A phenylalanine in a surface loop, set between a tyrosine and a run of charged residues, marks this site on a HypC/HybG/HupF family hydrogenase formation chaperone from a Pseudomonadota bacterium. The binder is an antibody Fv.

Target: MCLAVPMKVVNIVEDFCTVELNGVKKSCYIGFLDERPKEGDYLLVHAGMAIRVLDYDSAKEILNELAFLIEGELGSGDQQS

Starting binder: VH: QVQLVQSGAEVKKPGSSVKVSCKASGGTFSNYVISWVRQAPGQGLEWMGWIIIRIDRTNYAQKFQGRVIITADESSNTAYMELNSLKSEDTAVYYCAKLGKKKTKGGEKKSIGALAIWGQGTMVTVSS VL: DIVLTQTPLSLPVSLGDQASISCRSSQSLVDSKGDDDLHWYLQKPGQSPKLLIYKASNRASGVPDRFSGSGSGTDFTLKISRVEAEDLGVYFCSQTIILLIETFGAGTKLELK

Backbone model:
Amino acid sequence: MCLAVPMKVVNIVEDFCTVELNGVKKSCYIGFLDERPKEGDYLLVHAGMAIRVLDYDSAKEILNELAFLIEGELGSGDQQS
Amino acid sequence: QVQLVQSGAEVKKPGSSVKVSCKASGGTFSNYVISWVRQAPGQGLEWMGWIIIRIDRTNYAQKFQGRVIITADESSNTAYMELNSLKSEDTAVYYCAKLGKKKTKGGEKKSIGALAIWGQGTMVTVSS
Amino acid sequence: DIVLTQTPLSLPVSLGDQASISCRSSQSLVDSKGDDDLHWYLQKPGQSPKLLIYKASNRASGVPDRFSGSGSGTDFTLKISRVEAEDLGVYFCSQTIILLIETFGAGTKLELK
């Protein structure tokens, strides 16, 4: 199951772009987007497909929530089951 | 300039599988979206699915989900459609077709939403 | 599921006639960009389909200007101002509004009367 994750646009060619998160680069299909992204934009990416363009504040918020959830899971992993 | 050339006609028995090839020339194959469309004798057109080659992402019509496998081989510029568990009602001409693109004012190519380049078709006959 | 209904299913004509073919969609085909994701193809006997019109009204490369598409939302029309012999065949509308998932109309056979 793939999560929809914000990724930063590095470059754009035709209906594809290179996106990056935490040093990892991937190809991403942008042909379904309403608006064409620009380098530096954040895209919400699911299964290699961009589903919307995010503003910077929205992308940061989502990334912060994902980081917080990951830290919370690690902290809760020491609980007795 | 872009051409799609399909494999030859096939005769199959019920319960078997068929794999039709679609070789592209011209353009940059990795950037293509390839759809597969079939047409039973005397009938209309039926979309089967597509592949976005660069990201290896497929989408299948619900009718064919579980029976169709669409793949691409970038080293040979060839897309494939495999249809399993064949029945007599799968007798049809099978087409591959490429999503069209048009240059914008900025020189960038954008999808036109329609299938601009079609292969010649592959007749698949399923009979006992 | 989006259903496309073409009328008529058969259209007898004489060469030089004006022809008009209708395609009606069960749902609006206007996408979030404001485009109508409705397309027209011609299939001549023994040939592959050939794109004529994309996004309701845009002629594909090499298509003569006697072909025009119009309409929006759910109702679309293809017109041929003067039918020529090479225009005979079956015309299909199609739609791709949701993620390039495609459906086709049943086709309209343009034939000599």

Structures and outcomes alike come from computing and comparing models, not from measurement. Binder residues are marked HC (heavy chain) or LC (light chain), numbered sequentially along each; unmarked residues are the target's. Each variant is built on the reference, the best design so far.

Is the variant with HC arginine 57 to isoleucine worth pursuing for binding?

Prediction: No, it binds worse. HC Arg57, in CDR-H2, lies against Met49. Branched isoleucine may fit there less well than a flexible chain, but it yields no reliable pose to inspect.

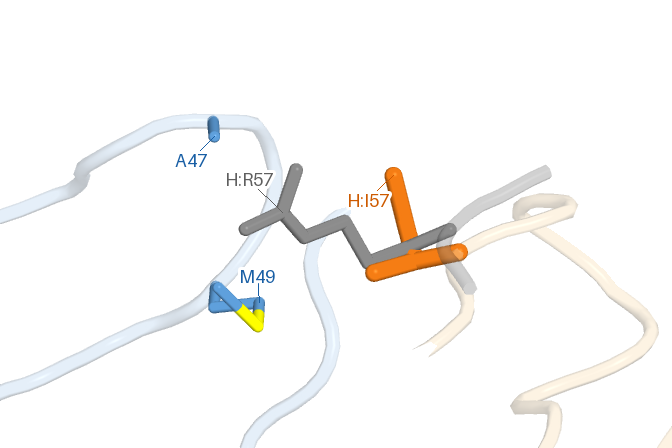
HC arginine 57 to isoleucine near Ala47 and Met49, with the old side chain gray, the new orange and the target's residues blue. Throughout, dashed lines are the polar contacts of just the one model drawn; the description keeps to bonds found in a majority of the models.

True or false: LC leucine 100 to glycine changes binding very little.

Prediction: False; binding improves. This CDR-L3 position goes from packing against Phe32 to grazing it, while HC Trp50 and HC Ile52 gain Met49. Removing bulk perhaps lets the binder settle differently, though a few contacts are lost. This variant becomes the reference.

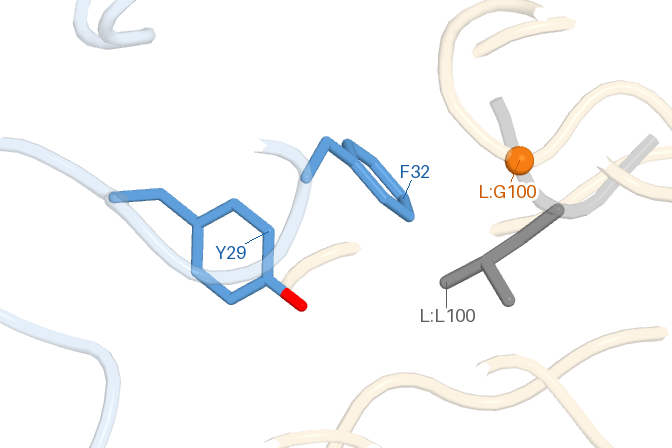
LC leucine 100 to glycine, beside Tyr29 and Phe32.

Does HC arginine 57 to tryptophan, with LC lysine 33 to glycine, make binding tighter or looser?

Prediction: Much looser, with no dependable pose. A bulky ring replaces the arginine against Met49, and CDR-L1 gives up the lysine that touches Asp34 and forms a salt bridge with Glu35. Either could be responsible.

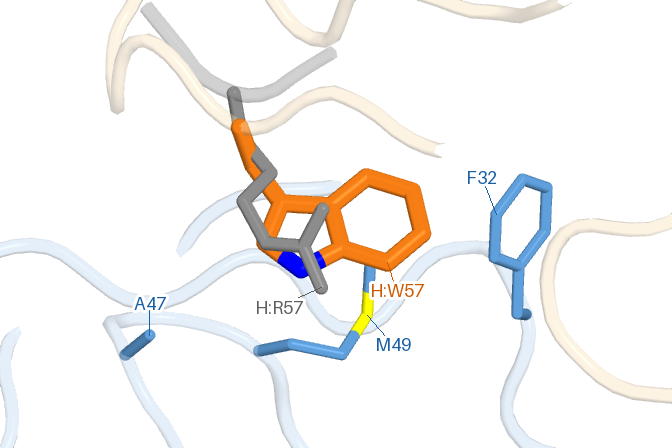
HC arginine 57 to tryptophan, near Phe32, Ala47 and Met49.

Stronger binder, weaker binder or no change: where does HC asparagine 31 to lysine, HC serine 111 to glycine and LC serine 32 to alanine belong?

Prediction: Much weaker binder. The original residues respectively touch Phe16, touch Gly31 and hydrogen-bond to Asp34. Alanine lacks serine's hydroxyl and glycine may loosen CDR-H3, but no trustworthy pose emerges and the effects cannot be separated.

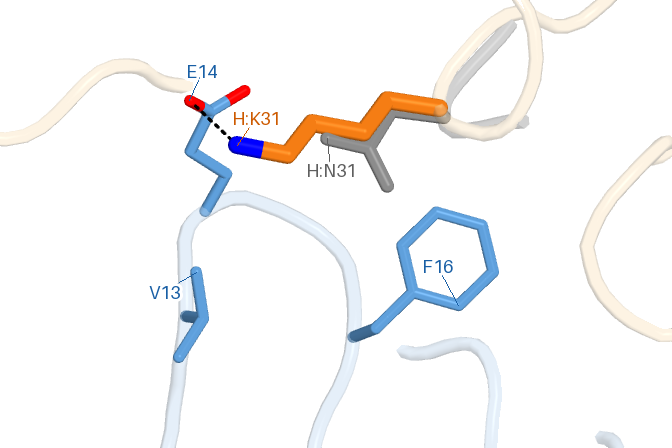
HC asparagine 31 to lysine, near Val13, Glu14 and Phe16.

Is HC arginine 57 to alanine, with HC serine 111 to asparagine, worth pursuing?

Prediction: Yes, it binds better. HC Ala57 leaves Met49 and only brushes Ala47. HC Asn111 keeps the serine's contact with Gly31 and adds hydrogen bonds to Tyr29 and the Gly31 backbone. The longer polar side chain plausibly helps, though neither mutation is tested alone. Both are carried forward.

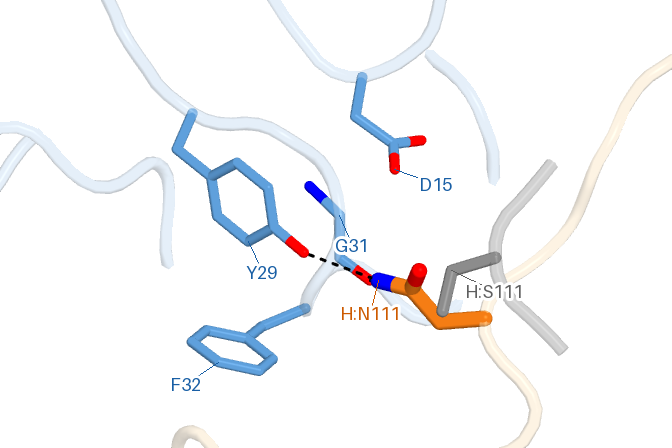
HC serine 111 to asparagine, among Asp15, Tyr29, Gly31 and Phe32.

True or false: together, HC glutamate 108 to tyrosine, LC serine 32 to lysine and LC leucine 99 to glutamate change binding very little.

Prediction: True. HC Tyr108 still lies against Arg36, without the salt bridge. LC Lys32 keeps only the backbone hydrogen bond to Asp34, and LC Glu99 largely withdraws from hydrophobic Phe32 and Ile51. These losses are apparently minor or offset. The reference stays.

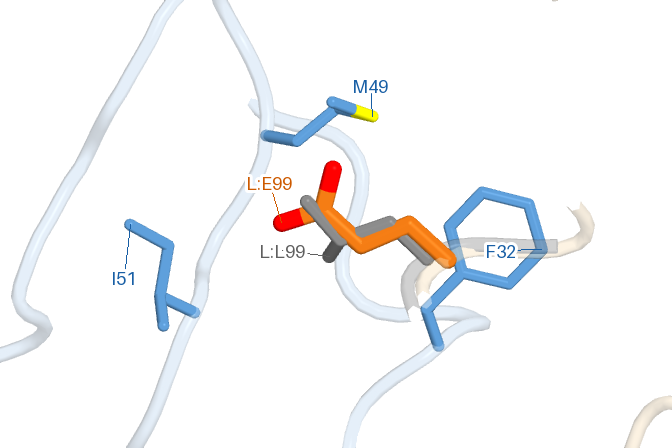
LC leucine 99 to glutamate, near Phe32, Met49 and Ile51.

Does HC isoleucine 52 to threonine bind more tightly or more loosely than the reference?

Prediction: Far more loosely, and without a credible pose. HC Ile52 nestles among Phe16, Tyr29 and Met49. Threonine is also branched, but probably too small and polar for this hydrophobic cluster.

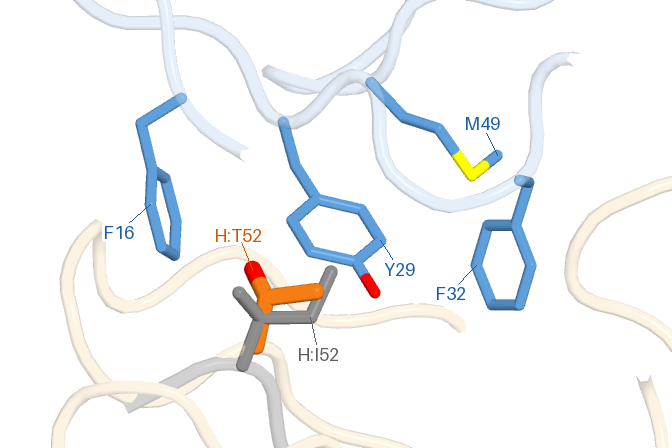
HC isoleucine 52 to threonine, among Phe16, Tyr29, Phe32 and Met49.

Sort LC isoleucine 97 to glycine: stronger binder, weaker binder or no change.

Prediction: Much weaker binder. Neither residue steadily touches the target, yet nearby LC Leu99 loses Phe32. The isoleucine may support the shape of CDR-L3, which flexible glycine would not.

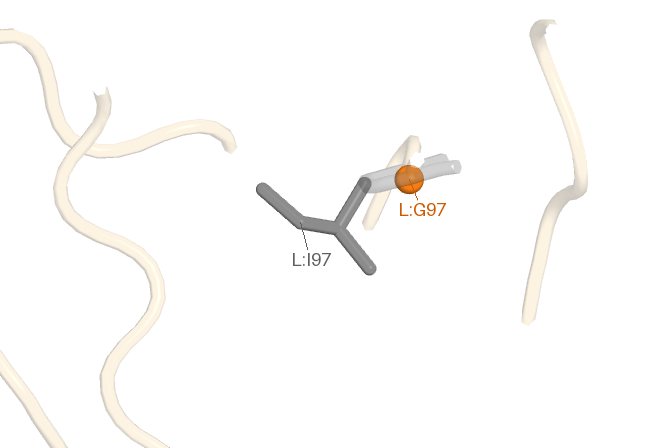
LC isoleucine 97 to glycine, with no target residue close enough to draw.

Is LC isoleucine 98 to methionine worth pursuing?

Prediction: Not for binding; it is essentially unchanged. One hydrophobic side chain replaces another in CDR-L3, and neither makes lasting contact with the target. The reference stays.

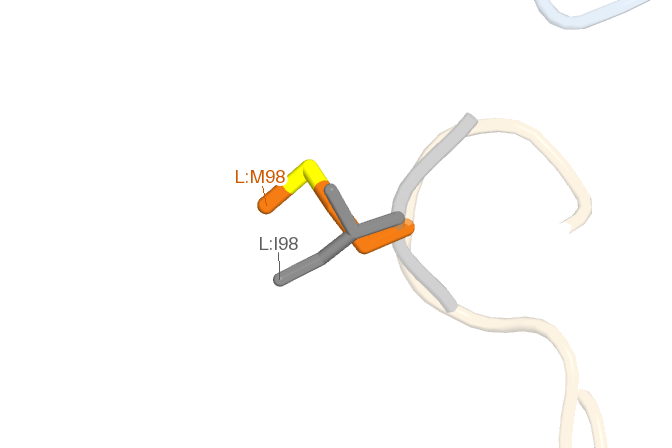
LC isoleucine 98 to methionine, with no target residue near enough to show.

True or false: LC glycine 100 to isoleucine changes binding very little.

Prediction: False; binding deteriorates sharply, leaving no reliable pose. Glycine only skims Phe32. Since leucine also does worse here, the position seems to need either room or a flexible backbone.

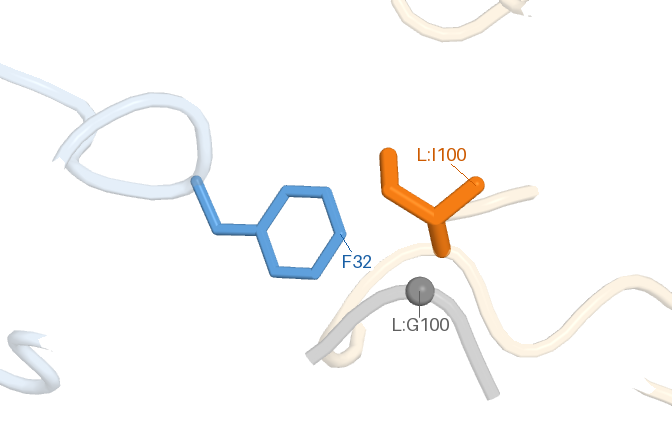
LC glycine 100 to isoleucine, beside Phe32.

Does LC serine 32 to proline, with LC leucine 99 to phenylalanine, tighten or loosen binding?

Prediction: It loosens it. LC Phe99 adds Met49 to the leucine's contacts with Phe32 and Ile51. However, LC Pro32, lacking a hydroxyl and a backbone NH, loses the hydrogen bonds to Asp34, and LC Lys33 stops packing against Glu35. Disturbing CDR-L1 may outweigh the added packing, though the mutations are not separated.

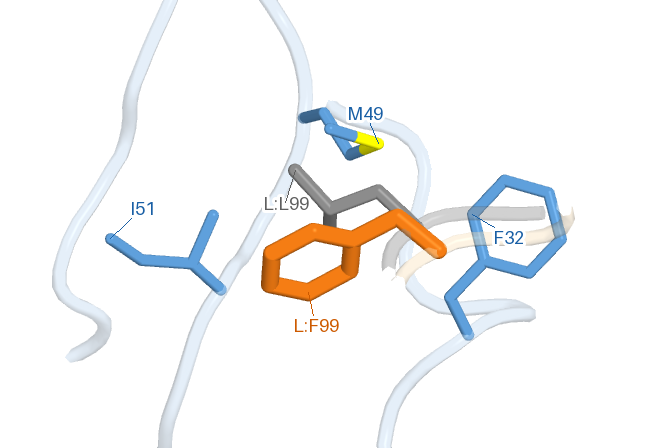
LC leucine 99 to phenylalanine, against Phe32, Met49 and Ile51.

Stronger, weaker or unchanged: where does HC valine 33 to alanine, HC arginine 54 to methionine and HC glutamate 108 to tryptophan belong?

Prediction: Much weaker, with no convincing pose. The mutations shrink the side chain against Tyr29, uncharge the one against Phe16 and remove the salt bridge to Arg36. An earlier variant tolerates losing that bridge, so suspicion falls on the other two mutations or tryptophan's bulk.

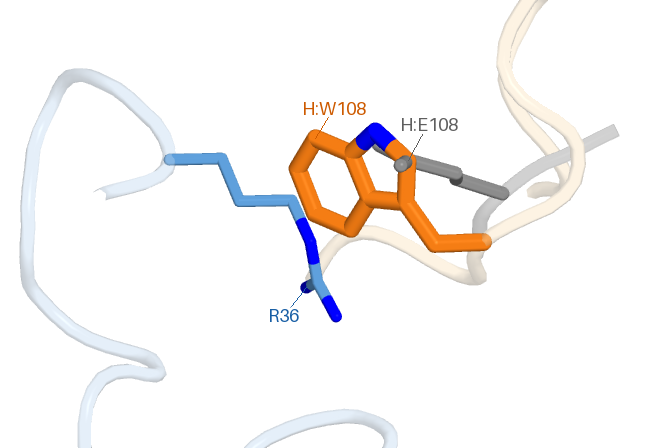
HC glutamate 108 to tryptophan, beside Arg36.

Is HC arginine 54 to valine worth pursuing?

Prediction: No, it binds far worse and finds no dependable pose. HC Arg54 rests on Phe16. Arginine's long chain and flat, charged tip can suit an aromatic ring, and short valine presumably cannot replace them.

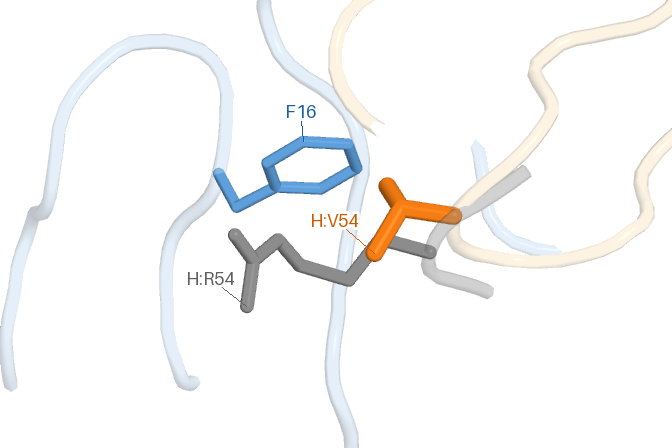
HC arginine 54 to valine, beside Phe16.

True or false: together, HC leucine 99 to proline, LC isoleucine 98 to methionine and LC leucine 99 to proline change binding very little.

Prediction: False; binding improves. HC Pro99 packs against Phe32, which the leucine only grazes. LC Pro99 keeps Phe32 and Ile51, and LC Met98 now reaches Ile51. CDR-H2 gains Ala47 and Cys28, while HC Trp50 loses Phe32 and LC Ser32 its backbone bond to Asp34. Methionine alone is neutral, so the prolines may help by shaping both CDR3 loops, but individual credit is unclear. All three are carried forward.

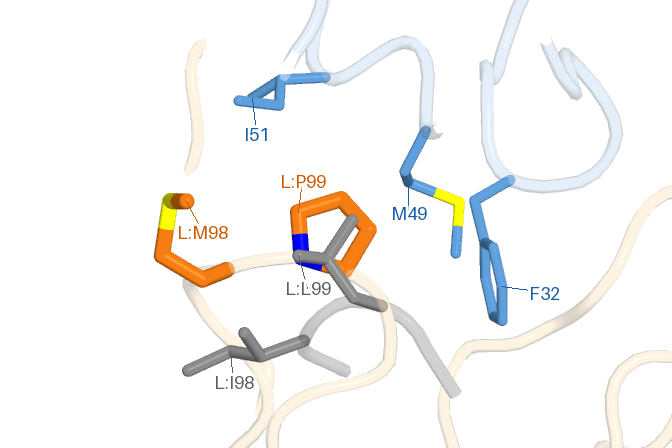
LC leucine 99 to proline and LC isoleucine 98 to methionine, near Phe32, Met49 and Ile51.

Do HC isoleucine 55 to leucine, HC glutamate 108 to lysine and LC alanine 56 to valine together tighten or loosen binding?

Prediction: Neither; the variant binds about as well. HC Leu55 keeps Phe16, Ser27 and Cys28 but loses Gly48. HC Lys108 puts a like charge beside Arg36, again suggesting that the salt bridge matters little. LC position 56 makes no steady contact either way. The reference stays.

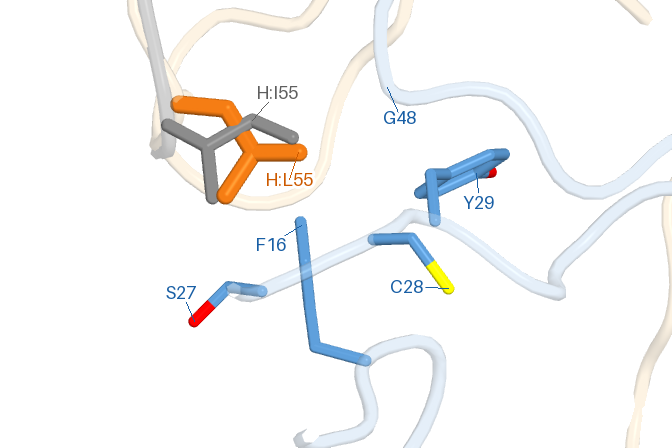
HC isoleucine 55 to leucine, near Phe16, Ser27, Cys28, Tyr29 and Gly48.

Sort HC lysine 101 to leucine: stronger binder, weaker binder or no change.

Prediction: Much weaker binder. This CDR-H3 lysine forms a salt bridge with Asp15, which uncharged leucine hardly touches. New hydrogen bonds appear elsewhere, but CDR-H2 loses contacts with Cys28, Ala47 and Met49, suggesting that the charge pair helps position the binder.

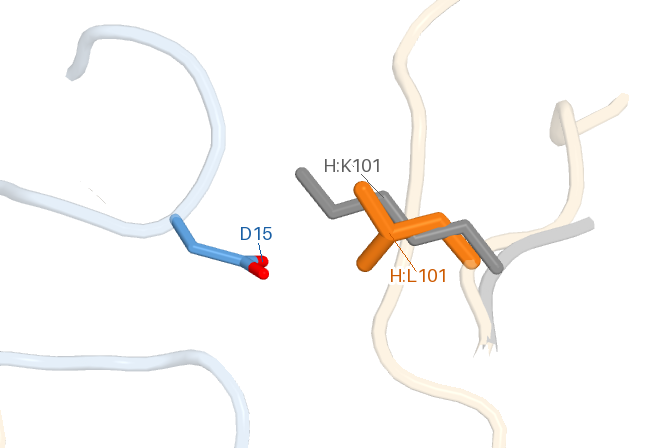
HC lysine 101 to leucine near Asp15, with the old binder laid onto the new pose.

Is HC isoleucine 55 to leucine, on its own, worth pursuing?

Prediction: Not for binding; it is about the same. Leucine again holds Phe16, Ser27 and Cys28, while HC Ile52 picks up the lost Gly48 contact. Either hydrophobic isomer seems to fit, and the reference stays.

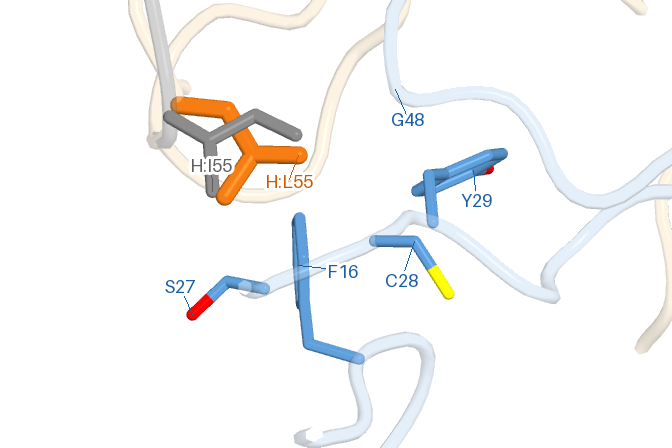
HC isoleucine 55 to leucine alone, near Phe16, Ser27, Cys28, Tyr29 and Gly48.

The best design overall carries HC Ala57, HC Pro99, HC Asn111, LC Met98, LC Pro99 and LC Gly100. It is predicted to bind far better than the starting binder, with moderate confidence in its modelled interface.

Final binder: VH: QVQLVQSGAEVKKPGSSVKVSCKASGGTFSNYVISWVRQAPGQGLEWMGWIIIRIDATNYAQKFQGRVIITADESSNTAYMELNSLKSEDTAVYYCAKPGKKKTKGGEKKNIGALAIWGQGTMVTVSS VL: DIVLTQTPLSLPVSLGDQASISCRSSQSLVDSKGDDDLHWYLQKPGQSPKLLIYKASNRASGVPDRFSGSGSGTDFTLKISRVEAEDLGVYFCSQTIMPGIETFGAGTKLELK

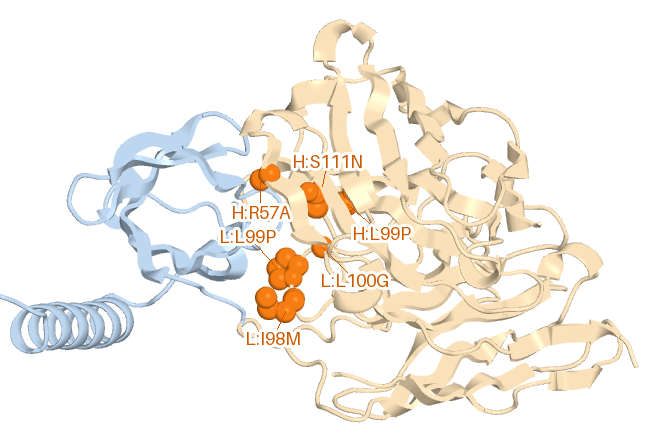
The final complex, with the target pale blue, the binder pale orange and side chains that differ from the start as orange spheres.

Against this target, the predictions favor hydrophobic packing on Phe16, Tyr29 and Met49, with isoleucine at HC 52, isoleucine or leucine at HC 55, and HC Arg54 lying on Phe16. Around Phe32 and Ile51 they favor glycine at LC 100 and, as a set, prolines at HC 99 and LC 99 with LC Met98. Among polar contacts, they favor HC Lys101 paired with Asp15, and HC Asn111, accompanied by HC Ala57, bonding to Tyr29 and Gly31. The charge facing Arg36 appears to matter little.

They disfavor a smaller polar residue at HC 52, a short one at HC 54, isoleucine at HC 57, bulk at LC 100, loss of the charge at HC 101, and glycine at LC 97, even though that position makes no steady contact with the target.